# Tuning a minibinder against a bacterial cytoplasmic protein

The target was a bacterial cytoplasmic protein, or possibly one domain of it. Its site combined hydrophobic and aromatic side chains from strands and helices with an adjoining loop rich in serines and acidic residues.

Target sequence: MSQHWFEVKSNEGIVEVMLGWDTPLQWYHMCIDFSIHSSEDPLYTNLAEPDPYSVTLEYLQSVLERFEITDIEIKPGTTGLYEELLKDKQLNR

Starting binder, 65 residues: QHKSLYLLEKISDEIGILFDTNGNKLQEVDLEKKTDKIYNAYVELDGEKRIGKAYKIPGRWVVLA

Computed backbone of the complex, before any changes:
Amino acid sequence: MSQHWFEVKSNEGIVEVMLGWDTPLQWYHMCIDFSIHSSEDPLYTNLAEPDPYSVTLEYLQSVLERFEITDIEIKPGTTGLYEELLKDKQLNR
Amino acid sequence: QHKSLYLLEKISDEIGILFDTNGNKLQEVDLEKKTDKIYNAYVELDGEKRIGKAYKIPGRWVVLA
Repeated sequence: MSQHWFEVKSNEGIVEVMLGWDTPLQWYHMCIDFSIHSSEDPLYTNLAEPDPYSVTLEYLQSVLERFEITDIEIKPGTTGLYEELLKDKQLNR
Repeated sequence: QHKSLYLLEKISDEIGILFDTNGNKLQEVDLEKKTDKIYNAYVELDGEKRIGKAYKIPGRWVVLA
């Protein structure tokens, strides 16, 4: 299981973004929250999607855009995060 | 420390069994129904009591805690 963690600016203020490939569950996971240690509901989780298994990297980028997060990008040839996430899935790590 | 994913076997609307994603049983947990697809799960992780969120997905329950 891979886990990439970032503290970034958003239209909700400073948030924590956690995402990666979940090896046991075989999906890309993402959680956006004010604190990922909080017991409160997250601002976003793929677990609340109708089908968490169908979430693509392109969809996750659209979620970052919804929150106006620009310090990281899930796009080829930008921050390298897209390539890392593809590699995580390809290597199943 | 970051939130993690767990698996849940729901025994009733009030009691479940928490597993890690490798299938190891961790603890029995109290549940509180919020909707048909979302429950609160009262867990103790790393010596700390937390309220995790259990989500119904195709084929299983998954807890974010």

All structures and binding outcomes here were computed, and none was measured. Each step mutated the working design, meaning the best one found so far.

At the start, the binder's N-terminal loop lay against target Trp5, Ile36 and His37. Binder Leu5, Tyr55, Ile57 and Val62 covered a hydrophobic patch around target Leu25, Trp27 and Leu47, while binder Lys53 paired with target Asp41.

## The hydrophobic patch and the binder's N-terminus

In step 1, the Ile38→Leu/Ile57→Val variant was predicted to perform far better than the starting binder, and it became the working design. Binder Val57, one carbon smaller, stayed against target Trp27 and Pro52 but left Tyr53, which binder Pro58 picked up. Binder Leu38 only grazed target Asp41, where isoleucine had had no stable partner. Elsewhere, binder Thr21 reached target Leu25, and binder Lys53 gained a hydrogen bond to the backbone of target Ser39. The binder may have seated itself better, but neither mutation could be credited alone.

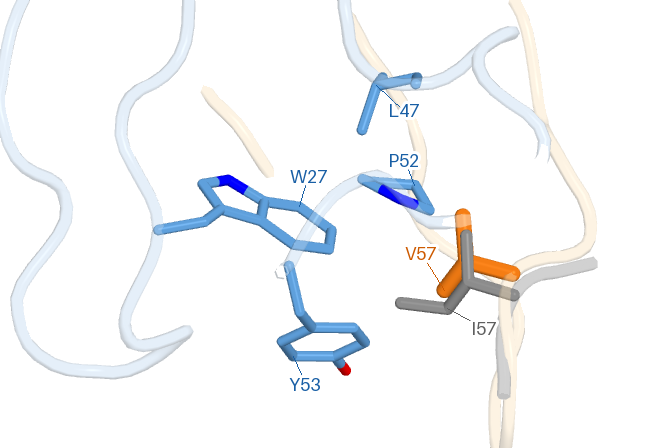
Binder Ile57→Val, with the old side chain in gray, the new one in orange, and target Trp27, Leu47, Pro52 and Tyr53 in blue. In every panel, a dashed line is a polar contact in that particular model; the text follows the consensus of the predictions, so the two can differ.

Given His2→Arg in step 2, the model expected diminished binding, so histidine stayed. It had both rested on and hydrogen-bonded to target Trp5 while touching target Ile36. Arginine still met Trp5 and found a salt bridge with target Glu16, but gave up the other interactions, and neighboring binder Lys3 lost target Ile36 and Ser38. The new charge pair apparently did not repay the poorer local fit.

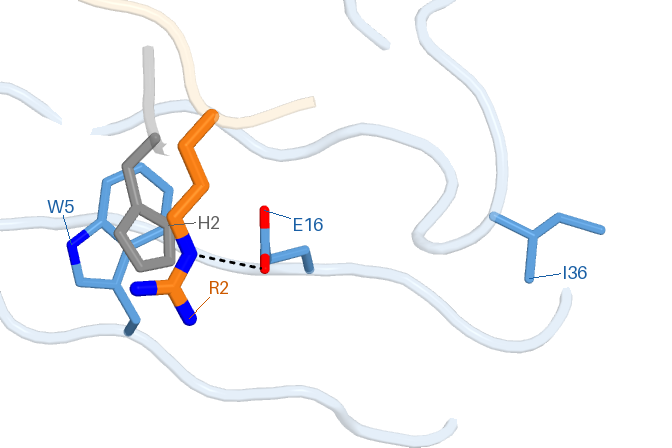
Binder His2→Arg beside target Trp5, Glu16 and Ile36.

Leu7→Ile/Pro58→Met, in step 3, made a far looser binder by prediction and was dropped. Binder Leu7 had only brushed target Leu25, and binder Pro58 had leaned on target Tyr53. The variant could not be placed reliably, so there were no new contacts to read. Losing proline's rigidity might have loosened its loop, though the strand mutation could also have been responsible.

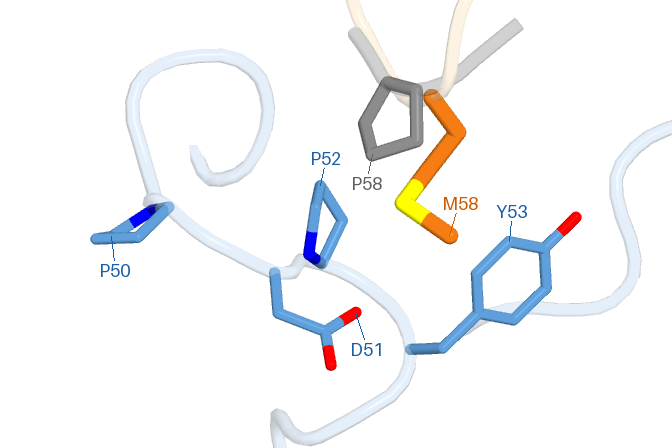
Binder Pro58→Met with target Pro50, Asp51, Pro52 and Tyr53.

With Leu5→Phe in step 4, the binder was expected to bind better, and the mutation was kept. From the binder's first strand, leucine had touched target Leu25, Trp27 and His29. Phenylalanine held all of these and extended to target Asp22 and Leu47. Its broad ring probably filled this largely hydrophobic surface more completely, outweighing the peripheral contacts lost by binder Pro58 and Arg60.

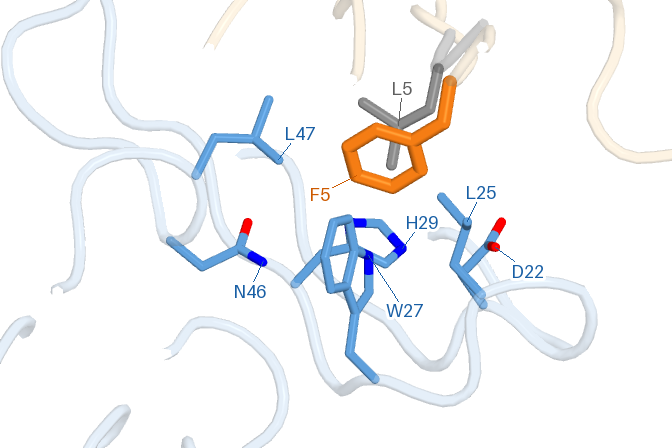
Binder Leu5→Phe among target Asp22, Leu25, Trp27, His29 and Leu47.

In step 5, the Arg60→Gln variant performed on par with the working design in the model and was not adopted. Arginine, on the binder's sixth strand, had skimmed target Leu25 and Tyr53. Glutamine hydrogen-bonded to that tyrosine, which also met binder Val57 and Pro58, while binder Lys3 lost its bond to the backbone of target Ile36. Hydrogen bonds at a rim compete with water, which may explain the lack of gain.

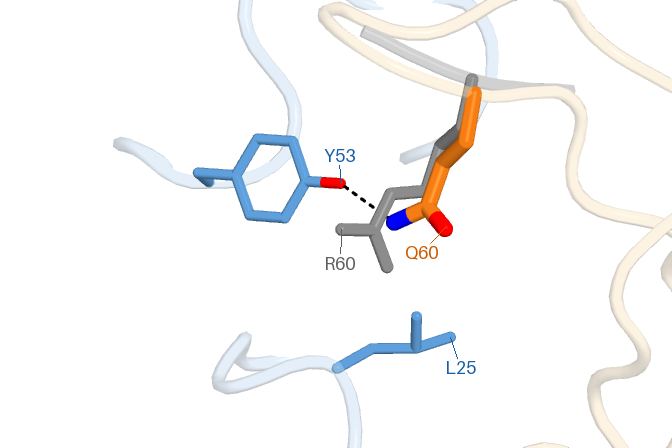
Binder Arg60→Gln near target Leu25 and Tyr53.

For Gln1→Phe/Thr21→Ile in step 6, the model expected weaker binding, and both loop mutations were discarded. Binder residue 1 moved from target Trp5 to Ile36, while binder Ile21 touched target Pro24 and Leu25 just as threonine had. The added hydrophobicity seemed to buy little new coverage, but the contacts did not reveal which mutation hurt.

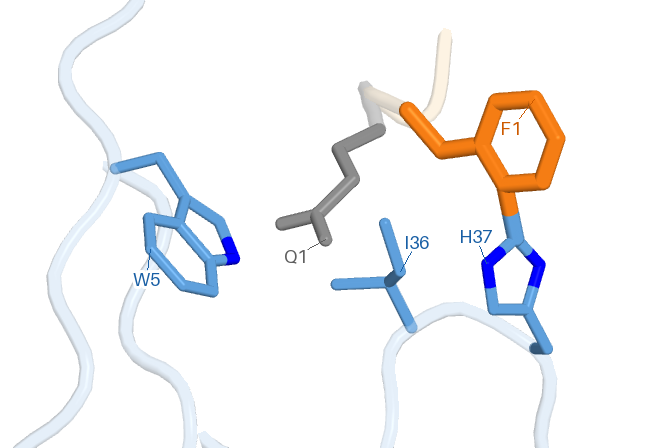
Binder Gln1→Phe with target Trp5, Ile36 and His37.

## The target's acidic loop and the surface around its Trp5

Leu38→Lys, in step 7, left predicted binding neither tighter nor looser, so leucine remained. Lysine on the binder's fourth strand turned a glancing contact with target Asp41 into a salt bridge, but binder Lys34 lost its own bridge to that aspartate. One lysine seemed simply to replace the other.

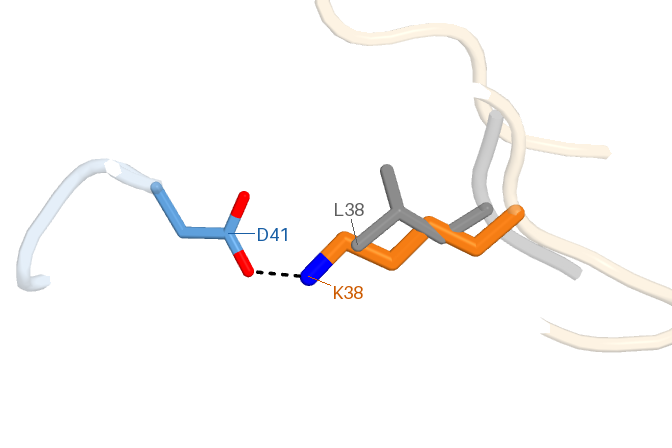
Binder Leu38→Lys beside target Asp41.

With Gln1→Asn in step 8, the binder was expected to bind equally well, and glutamine stayed. Both amides lay against target Trp5, suggesting that this terminal contact did not depend on the extra methylene.

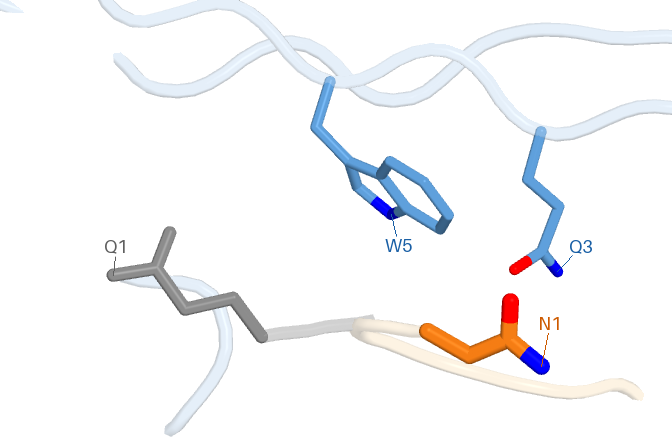
Binder Gln1→Asn near target Gln3 and Trp5, with the old binder laid onto the new pose.

In step 9, the Lys53→Ala variant was predicted to perform far worse and was rejected. From the binder's fifth strand, lysine had hydrogen-bonded to the backbone of target Ser39, lain along Glu40 and paired with Asp41. With alanine, the model found no dependable binding arrangement. A methyl group offers neither the reach nor the charged hydrogen-bond donor, so the mutation probably removed an anchor on this loop.

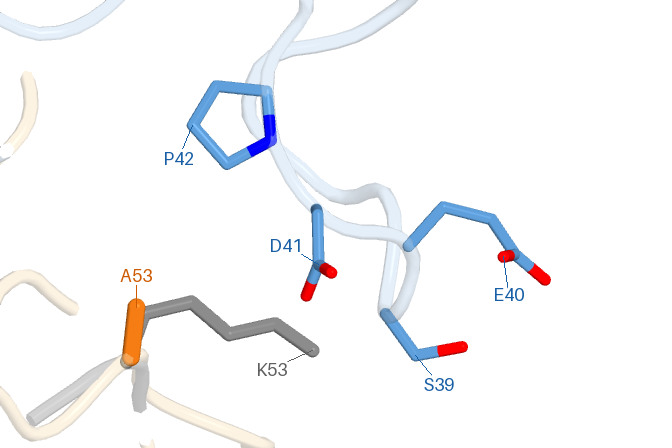
Binder Lys53→Ala laid onto the earlier design's pose, with target Ser39, Glu40, Asp41 and Pro42.

Given Lys3→Phe/Asp30→Lys in step 10, the model expected improved binding, and both were carried forward. Binder Phe3 gave up lysine's salt bridge to target Asp33 and its hydrogen bond to the Ile36 backbone. It kept a main-chain bond to target Gln3 and contact with Met18 and Ile36, and added Trp5 and Phe34, natural partners for a nonpolar ring.

Binder Lys34 and Asn40 also gained bonds to the backbone of target Ser39, although binder Lys53 lost its salt bridge. Binder residue 30, on the third strand, had no lasting contact in either form. That made Phe3 the easier explanation, but it was not isolated, and the charge reversal could have helped at a distance against this acidic target.

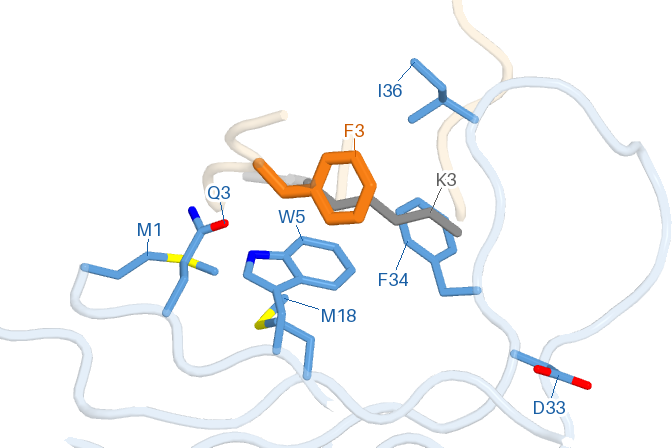
Binder Lys3→Phe among target Gln3, Trp5, Met18, Asp33, Phe34 and Ile36.

Lys34→Gln/Ile51→Asn, in step 11, gave a far looser binder in the model and was dropped. Binder Lys34 had held target Asp41 and the Ser39 backbone, whereas glutamine held nothing steadily. Binder Ile51 had paired backbone to backbone with target Ile36 and covered Ser38 and Ser39, whereas asparagine made only a bond to the Ser39 backbone. Binder Asn40 and Lys53 also lost hydrogen bonds to the loop, though Lys53 regained its salt bridge. The network seemed to unravel, with each mutation's share unknown.

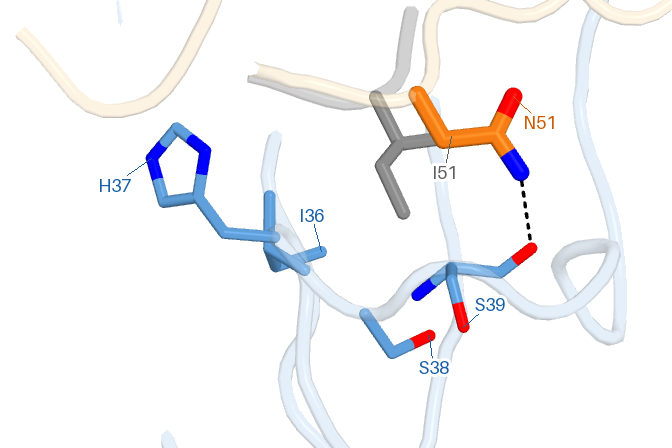
Binder Ile51→Asn alongside target Ile36, His37, Ser38 and Ser39.

With Glu32→Asp in step 12, the binder was predicted to bind just as well, and glutamate was retained. Neither acid on the binder's third strand engaged the target consistently, so shortening it at the same charge presumably disturbed little.

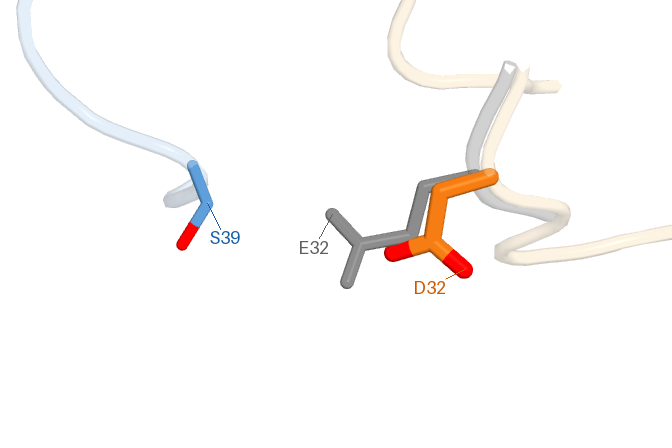
Binder Glu32→Asp with target Ser39.

In step 13, the Lys53→Arg variant was computed to perform on par with the working design and was not kept. By then binder Lys53 lay against target Phe34 and Pro42 and bonded to the backbones of Ser38, Ser39 and Glu40. Arginine preserved much of this and bridged to target Asp41, but the bonds from binder positions 40 and 53 to target Ser39 disappeared. Either long, positive donor appeared to suit the loop.

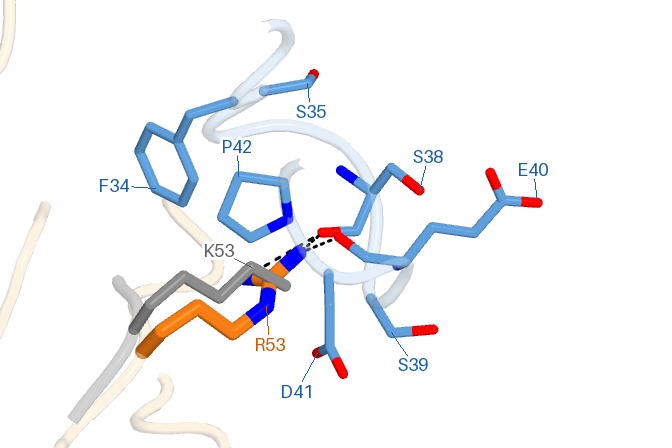
Binder Lys53→Arg amid target Phe34, Ser38, Ser39, Glu40, Asp41 and Pro42.

## The rim at target Tyr53 and the binder's N-terminal loop

Given Val57→Ile in step 14, the model expected unaltered binding, and valine stayed. This reversal restored contact with target Tyr53 while keeping Trp27 and Pro52. Valine thus had no clear advantage in this background, and since binder position 38 had also tolerated lysine, the large gain of step 1 remained unexplained.

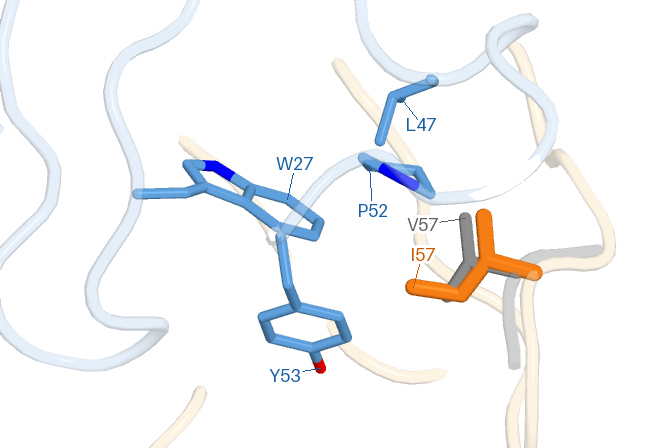
Binder Val57→Ile against target Trp27, Leu47, Pro52 and Tyr53.

Phe3→Ile, in step 15, made modelled binding neither tighter nor looser and was not adopted. Isoleucine kept the main-chain bond to target Gln3 and contact with Trp5, Met18 and Phe34, exchanging target Ile36 for Met1. This suggested that hydrophobic bulk sufficed here without an aromatic ring.

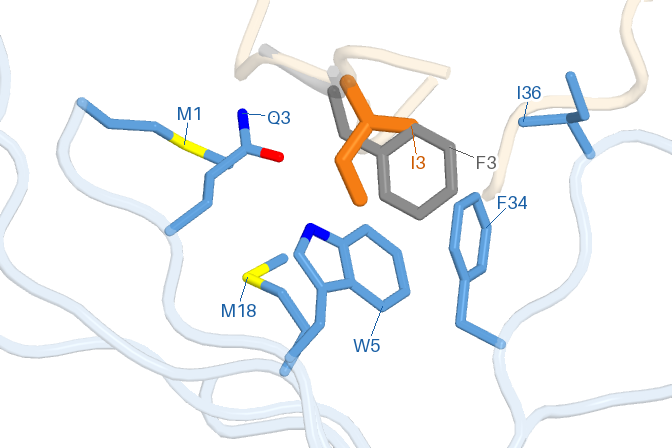
Binder Phe3→Ile among target Met1, Gln3, Trp5, Met18, Phe34 and Ile36.

With His2→Asn/Gly59→Asp in step 16, the binder was expected to bind equally well, so the working design stood. Binder residue 2 now only grazed target Gln3 in either form. Binder Asp59 touched and hydrogen-bonded to target Tyr53, where the loop glycine had had no stable partner. Binder Arg60 bonded to that tyrosine too, and binder Pro58 reached target Asp51. Again, extra rim contacts brought no evident benefit.

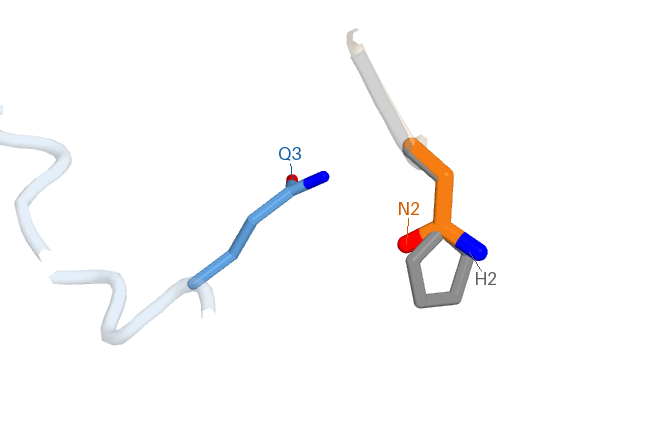
Binder His2→Asn next to target Gln3.

## The interface as a whole

The best design was the one from step 10, carrying Lys3→Phe/Leu5→Phe/Asp30→Lys/Ile38→Leu/Ile57→Val. It was predicted to bind far better than the start, with a confidently modelled interface.

Final sequence: QHFSFYLLEKISDEIGILFDTNGNKLQEVKLEKKTDKLYNAYVELDGEKRIGKAYKVPGRWVVLA

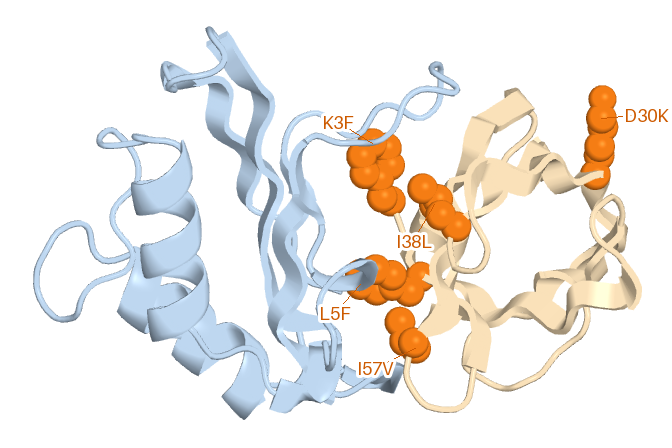
The final complex, with the target in pale blue, the binder in pale orange and side chains that differ from the start as orange spheres.

The predictions favored large hydrophobic side chains at two binder positions. Position 5 preferred phenylalanine to leucine against target Leu25, Trp27, His29 and Leu47, and position 3 accepted phenylalanine or isoleucine against target Trp5, Met18 and Phe34. Valine or isoleucine served at binder position 57. Binder Tyr55, Val62 and Leu64 completed the nonpolar face, though they were never varied.

At the target's acidic loop, the predictions favored lysine or arginine at binder position 53, donating hydrogen bonds to the backbone, supported by binder Lys34, Asn40 and Ile51. They argued against cutting binder residue 53 down to alanine, placing arginine at position 2, and the pairs Lys34→Gln/Ile51→Asn, Leu7→Ile/Pro58→Met and Gln1→Phe/Thr21→Ile. Extra salt bridges and hydrogen bonds at the edges brought no predicted gain, and the favored designs filled the hydrophobic surfaces while keeping their hold on the loop's backbone.